# Changing a minibinder against a pyridoxamine 5'-phosphate oxidase domain protein

The target is a pyridoxamine 5'-phosphate oxidase N-terminal domain-containing protein.

Target sequence: MTKLDDDARKILEGKNFIFLATVNPDGSPQVTPTWVDTDGHYVLINTAVGRVKHRNVKKNPQVALAITEQGNPYKLVMIKGRVIEEVTGHVAEDHIDKMAKKYTGAEKYQNRRPGEKRVLLKIEPHHVSRMR

Starting binder: MLEALIAAAFAAGLNADSITSALIAVVRVVISFIRKARANGEDPEEVITYLDDILGDMGPSENSPFYREMTPEEREAWRLAEEIVERHRRR

Predicted complex (target, then binder):
Amino acid sequence: MTKLDDDARKILEGKNFIFLATVNPDGSPQVTPTWVDTDGHYVLINTAVGRVKHRNVKKNPQVALAITEQGNPYKLVMIKGRVIEEVTGHVAEDHIDKMAKKYTGAEKYQNRRPGEKRVLLKIEPHHVSRMR
Amino acid sequence: MLEALIAAAFAAGLNADSITSALIAVVRVVISFIRKARANGEDPEEVITYLDDILGDMGPSENSPFYREMTPEEREAWRLAEEIVERHRRR
């Protein structure tokens, strides 16, 4: 486990999109942009139960992440890590509301689909690199 | 096709000068890949699933400051994206 240094934490805490790479069943990559959070230790990503990225990490928890400071593509942080925990229930539902507030200013996430259940992915960083 | 989509979406997001513009740039690239697949007689299912993931995990609300910063063209791209995903889900 590699600690997130101060610069990595700041970019993860900012209003920046992170690109999350997961491994499909055939070994090919899937990459999606998404919202991101951190508790200073893990990288936190919220998605819905049953999304491709969720199904992928259940089978292969290895992930790669790339994030840049908005407006500065050369301030890039790259993280290789592993999903070590999936949290559901009110914790995950409250967390996507927190992300909606961070990114859009809304108090609650408003694009929930009928019957949707949120899942919070806790990602343990194993290697952190950057382009300077 | 998916590899090209990933590269184009990543580049579009990185080159935008605001968070709103970055999201819309990605959405436009994905829509263009859906249209190209349909024009070539290919099944766009995988690309539509990719679009659904983006909208489902990062969707702005109409009342948020994020949505208010969109140009008319950006709002139309977003509306089209939601329509594509809704139609796909109903199938």

The effect of every change, like every structure described, is inferred from computational predictions rather than measured.

## Round 1: D57H

Histidine replaces D57 in the binder's third helix. The starting design has no reliable placement on the target, so this aspartate has no assignable partners. Predicted affinity falls. The variant's placement is also uncertain, leaving the loss unexplained.

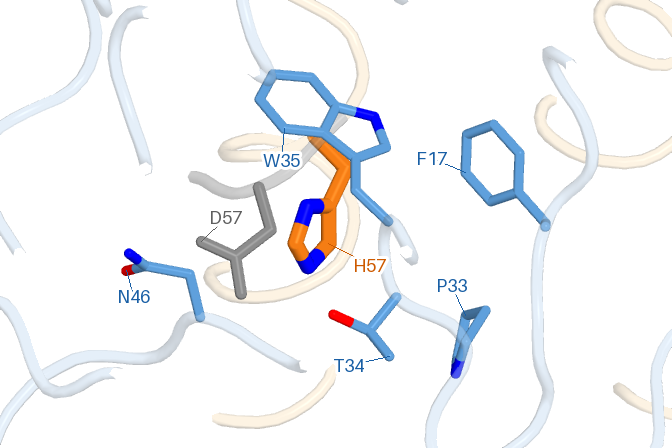
D57H near target F17, P33, T34, W35 and N46, with the old binder laid onto the new pose (old side chain gray, new orange, target residues blue). Here and below, any dashes link polar atoms that lie close in one sampled model; some don't hold up in repeat predictions, and the text doesn't count them.

## Round 2: D57M and R89K

The same aspartate becomes methionine, and R89 in helix 5, also without defined partners, becomes lysine. The pair is predicted to be deleterious. No dependable contacts emerge to suggest why, and the start remains the running best.

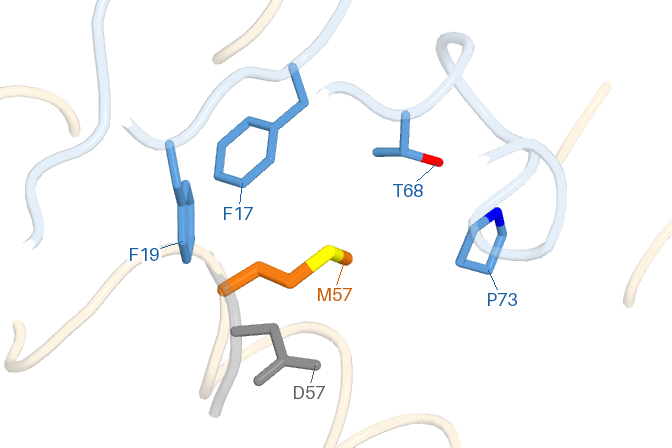
D57M near target F17, F19, T68 and P73, with the old binder laid onto the new pose.

## Round 3: D53P

Proline replaces D53, another helix 3 aspartate whose contacts are unknown. This is predicted to diminish binding. The pose stays unresolved, though proline lacks a backbone amide hydrogen and may disturb the helix.

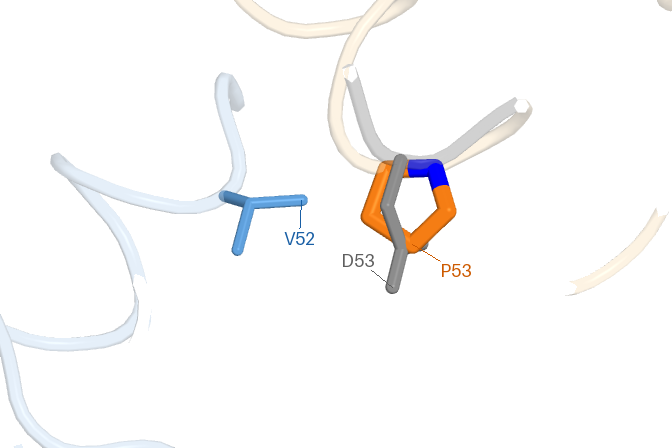
D53P beside target V52, with the old binder laid onto the new pose.

## Round 4: F10W, A22L and D53L

Larger hydrophobic side chains enter helices 1, 2 and 3, at positions without established partners. Predicted affinity drops, and the changes are discarded. The binder still lacks a settled position, so contacts offer no explanation.

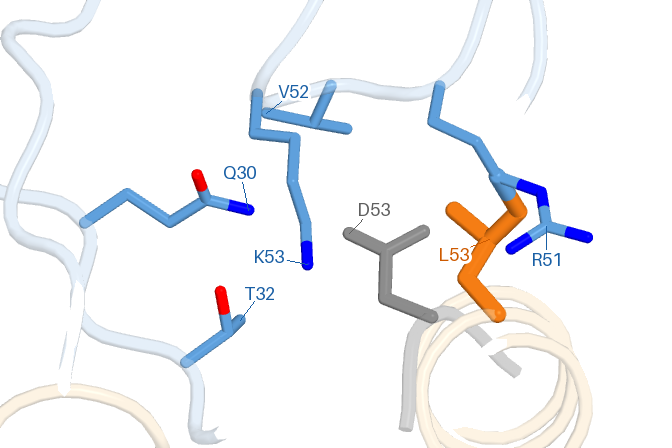
D53L with target Q30, T32, R51, V52 and K53.

## Round 5: Y50D and D53E

In helix 3, Y50 becomes aspartate and D53 lengthens to glutamate; neither old residue has assignable contacts. The pair is predicted to boost binding and becomes the running best.

The binder now adopts a defined pose. Both new residues hydrogen-bond to target Q30, and binder D50 rests against target T32. Binder E53 lies along target R51, V52 and K53, hydrogen-bonding to the V52 backbone and forming a salt bridge with K53. Acids plausibly suit this polar, positively charged patch, although the two contributions cannot be separated.

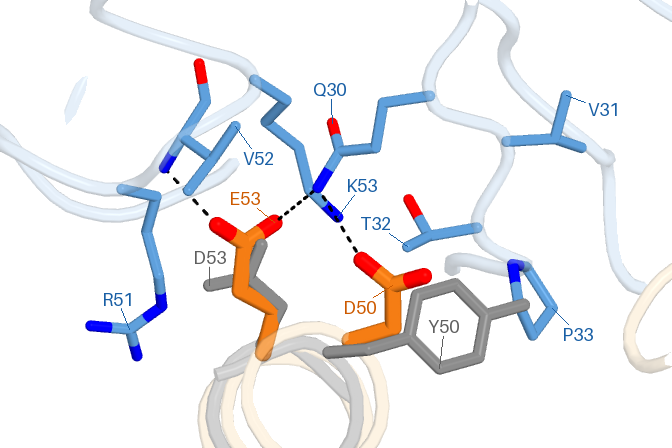
D53E and Y50D with target Q30, V31, T32, P33, R51, V52 and K53.

## Round 6: A12D

A12 in helix 1, which only grazes target Q70, becomes aspartate. Predicted affinity falls, so alanine stays. The variant loses its defined pose. Such a marginal contact hardly explains this, but aspartate forms helices less readily than alanine and may unsettle the binder itself.

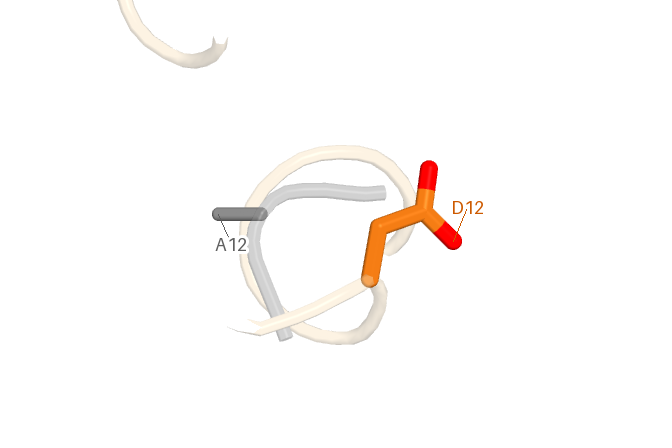
A12D, with no target residue close enough to draw.

## Round 7: L5V, S18E and D57L

Binder L5, which touches target V31, becomes valine, and loop residue S18, which brushes target Q70, becomes glutamate. Leucine replaces binder D57, which hydrogen-bonds to target T47 and forms salt bridges with target R51, K53 and R118.

The set is predicted to be strongly deleterious, and no credible pose remains. A likely cause is that leucine cannot balance the cluster of positive charges, though the other changes may contribute.

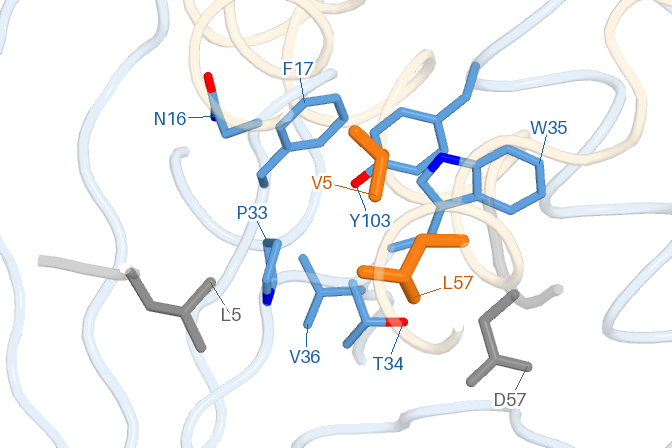
D57L and L5V with target N16, F17, P33, T34, W35, V36 and Y103, the variant laid onto the earlier design's pose.

## Round 8: G13L, A22H and D57Y

Binder G13, lightly touching target G71, N72 and P73, becomes leucine. Binder A22, just reaching target F17 and Q70, becomes histidine, and the salt-bridging D57 becomes tyrosine.

Predicted affinity falls steeply, and the placement turns unreliable. Tyrosine can hydrogen-bond but is bulky and uncharged, so losing the aspartate is again a plausible, though not isolated, cause.

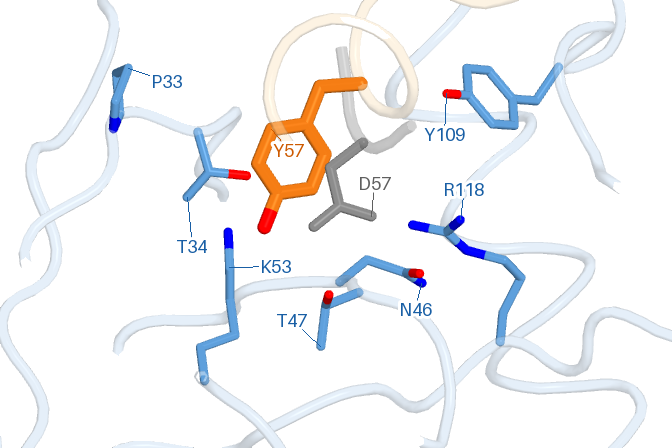
D57Y with target P33, T34, N46, T47, K53, Y109 and R118, the variant laid onto the earlier design's pose.

## Round 9: I19P, S61G and W78Y

Proline replaces I19 in helix 2, which lies against target K15 and F17. Glycine replaces loop residue S61, which hydrogen-bonds to target Q110. Tyrosine replaces W78 in helix 5, which has no lasting target contact.

The combination is predicted to be beneficial and is carried forward. Binder P19 keeps the contact with target K15, while G61 and Y78 only skim target N111. Elsewhere, binder I54 gains contact with target T32. The new side chains explain little directly; a small adjustment in how the binder sits may be responsible.

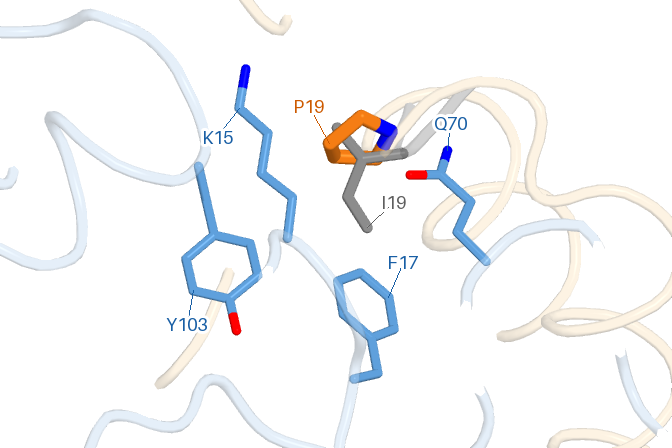
I19P with target K15, F17, Q70 and Y103.

## Round 10: L55F and G56R

Two neighbors in helix 3 grow larger. Both hydrogen-bond through their backbones: L55 to target Y109 and N111, and G56 to target R51, Y109 and R118.

The pair is predicted to diminish binding greatly, leaving no trustworthy pose. A backbone this close to the target probably leaves little room for bulk, and the new arginine would bring positive charge toward the target's own arginines.

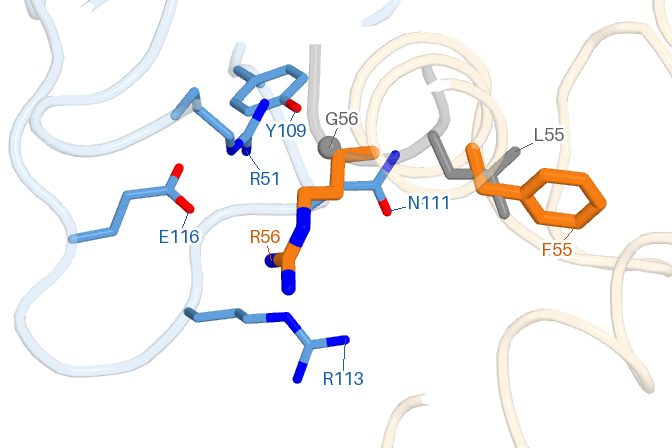
G56R and L55F with target R51, Y109, N111, R113 and E116.

## Round 11: A9L, G13N and L14I

All these changes lie in helix 1. Beforehand, A9 contacts target F19, G13 faintly touches target G71 and P73, and L14 has no consistent partner.

Predicted affinity rises, giving a new running best. Binder L9 meets target F19, N13 lies against target F17 and F19, and I14 reaches target T68 and P73. Unchanged binder residues L2, I6 and F10 gain contacts with target P29, V31 and T68, respectively. Together, the changes seem to seat the helix more fully on a largely nonpolar surface.

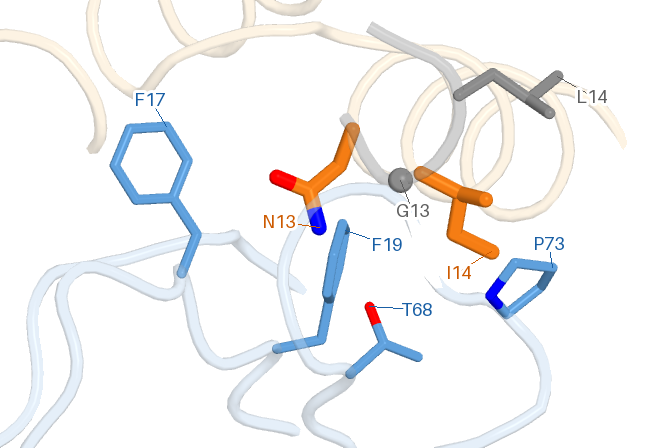
G13N and L14I with target F17, F19, T68 and P73.

## Round 12: S64Y

Binder loop residue S64, whose backbone hydrogen-bonds to target Q110, becomes tyrosine. The change is predicted to be neutral and is not kept.

The tyrosine touches target T104, A106, Y109 and Q110 and hydrogen-bonds to the target backbone at K108 and Q110. Meanwhile, binder E53 loses its bond to the backbone of target K53. Gains and losses may cancel, so added contacts need not raise predicted affinity.

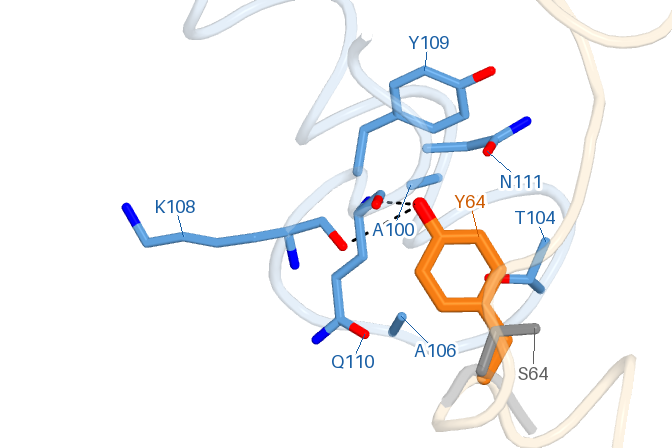
S64Y with target A100, T104, A106, K108, Y109, Q110 and N111.

## Round 13: D52E, E53V and P65W

Binder D52, salt-bridged to target R113, becomes glutamate. Valine replaces binder E53, which hydrogen-bonds to target Q30 and the backbone of target V52 and K53. Tryptophan replaces P65 in helix 4, which nestles against target T104, G105 and A106.

Predicted affinity drops sharply, and the pose becomes uncertain. Valine cannot make glutamate's side-chain hydrogen bonds, and tryptophan may crowd the target surface, but no single change can be blamed.

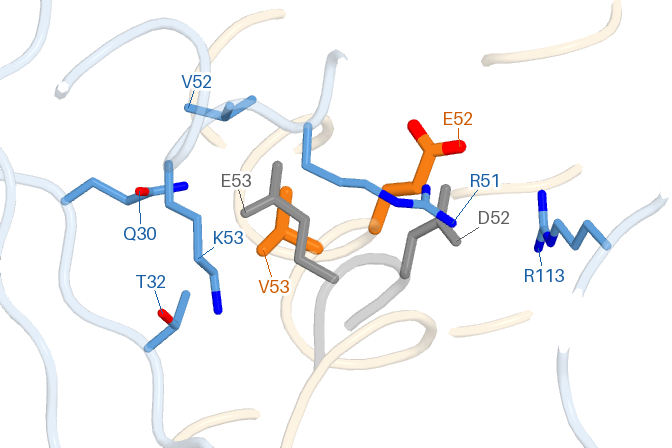
E53V and D52E with target Q30, T32, R51, V52, K53 and R113.

## Round 14: F66M

F66 in helix 4, which leans on target T104, becomes methionine. This single change is predicted to boost binding substantially and joins the running best.

Binder M66 still touches target T104, and their backbones now share a hydrogen bond. Binder P60 also reaches that threonine, and the backbone of binder N63 bonds to target Q110, while binder G59 loses its backbone bond to target Y109. Slimmer and more flexible than phenylalanine, methionine probably lets this stretch settle closer.

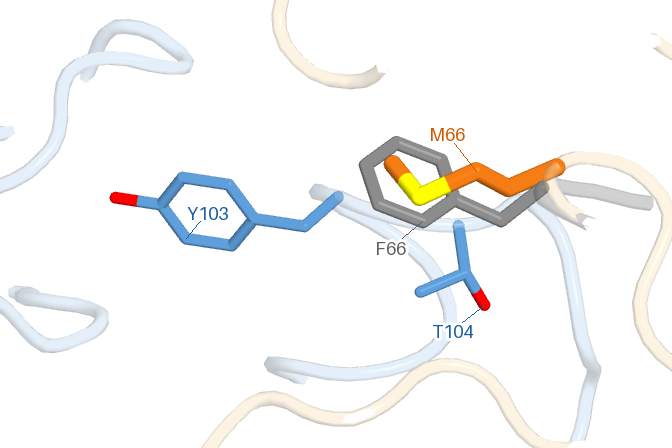
F66M with target Y103 and T104.

## Round 15: D17K, E45D and M66F

Binder D17, in a loop, becomes lysine, and E45 in helix 3 becomes aspartate; neither steadily contacts the target. Binder M66, bonded to target T104, returns to phenylalanine.

Predicted affinity falls far below the running best. Binder K17 and D45 find no steady partners, the contacts gained with methionine disappear, and binder I14 leaves target T68. The reversal probably explains much of the loss, though the other changes may add to it.

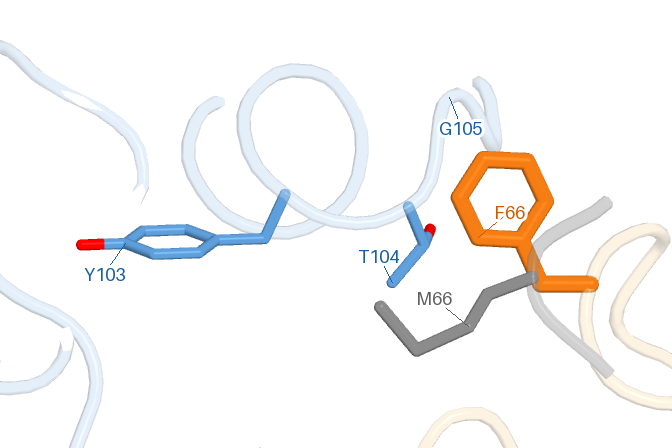
M66F with target Y103, T104 and G105.

## Round 16: V26I, N40R and M66F

In helix 2, isoleucine replaces V26, which touches target P33, and arginine replaces N40, which has no regular partner. Binder M66, beside target T104, again becomes phenylalanine.

The set is predicted to be deleterious. Binder I26 adds a contact with target F17, and R40 remains unengaged. Binder A16 and P19 gain contacts with target Q70 and F17, respectively. However, the methionine-associated contacts vanish, as does the salt bridge from binder E82 to target R113, apparently outweighing the gains.

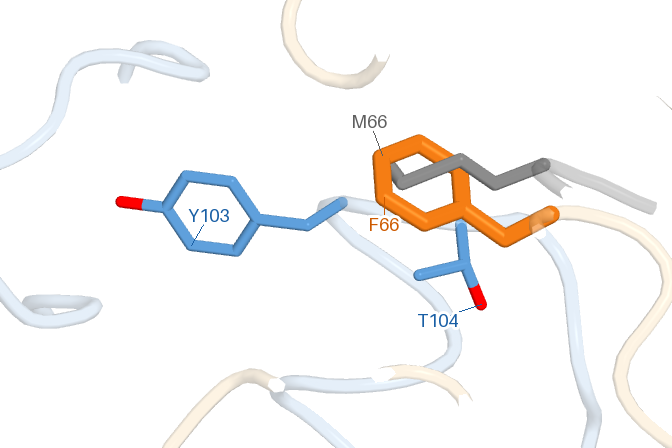
M66F with target Y103 and T104.

## Round 17: I6F, E53T and Y78F

Phenylalanine replaces both binder I6, which contacts target V31, and binder Y78, at the fringe of target N111. Threonine replaces binder E53, which hydrogen-bonds to target Q30, V52 and K53.

These changes are predicted to diminish binding. Binder F6 additionally reaches target F19, but T53 retains only a contact with target R51, and F78 has no steady partner. Binder V26, I54 and L55 also lose contacts. Threonine is probably too short, and lacks the charge, to stand in for glutamate, although its effect is not isolated.

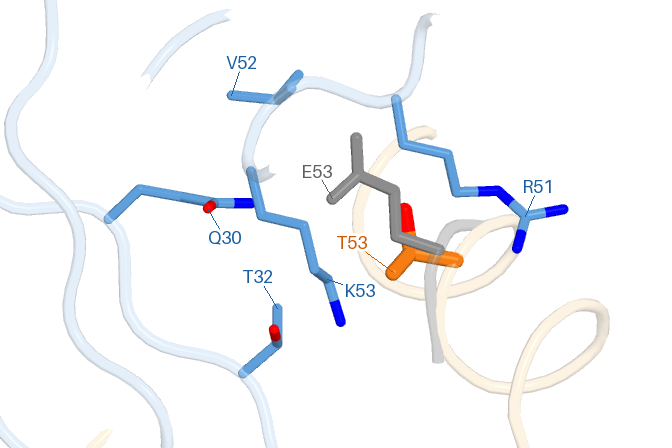
E53T with target Q30, T32, R51, V52 and K53.

## Round 18: M66F and H88F

Binder M66, against target T104, and H88 in helix 5, with no stable target contact, both become phenylalanine. Predicted affinity declines, and the running best stands.

Binder F88 stays unengaged. Although binder G59 regains its bond to target Y109, the methionine-associated contacts and binder E82's salt bridge are lost, again suggesting that phenylalanine fits less well at position 66.

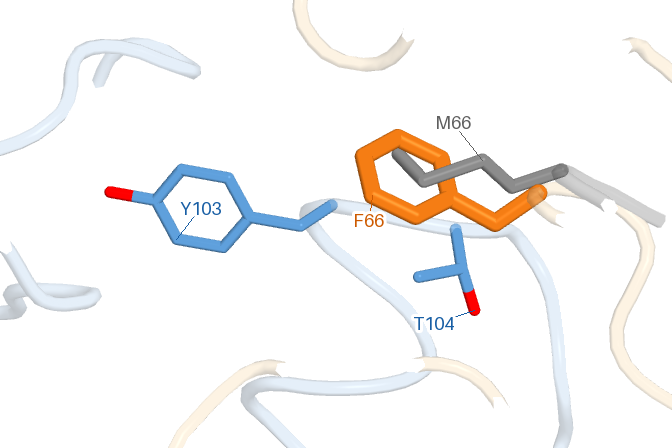
M66F beside target Y103 and T104.

## The resulting design

The overall best comes from round 14 and carries A9L, G13N, L14I, I19P, Y50D, D53E, S61G, F66M and W78Y. Its interface is confidently modelled, and its predicted affinity is far above the start's.

Final binder: MLEALIAALFAANINADSPTSALIAVVRVVISFIRKARANGEDPEEVITDLDEILGDMGPGENSPMYREMTPEEREAYRLAEEIVERHRRR

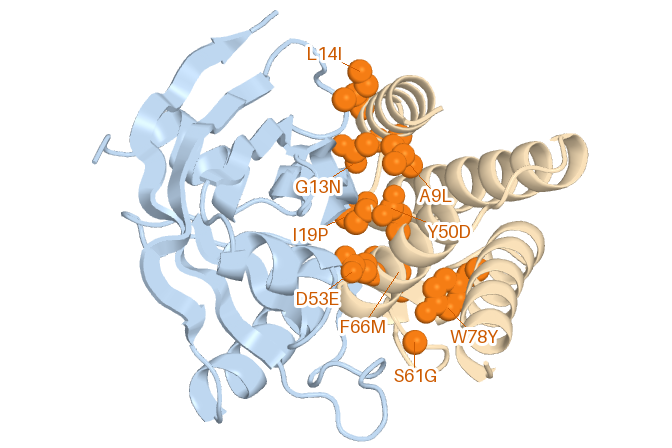
The whole final complex, with the target pale blue, the binder pale orange and side chains that differ from the start as orange spheres.

## What this target wants from a binder

The predictions favor an acidic helix 3. Binder D57 faces target R51, K53 and R118, D52 pairs with target R113, and D50 and E53 hydrogen-bond to target Q30, with the long glutamate also reaching the target backbone. Binder L55 and G56 bond through their own backbones, which appears to require a close approach.

Beside this polar center, the predictions favor mostly hydrophobic side chains. Binder I6, L9, F10 and I14, with the polar N13, cover the surface around target F17, F19, V31 and P73, while binder M58 lies against target F17 and P33 through W35. The clearest single preference is methionine over phenylalanine at binder position 66, next to target T104.

The predictions argue against replacing binder D57, putting aspartate at position 12, or putting proline at 53. Less certainly, because the changes came in groups, they also disfavor other uncharged residues at 53 and added bulk at 55, 56 or 65.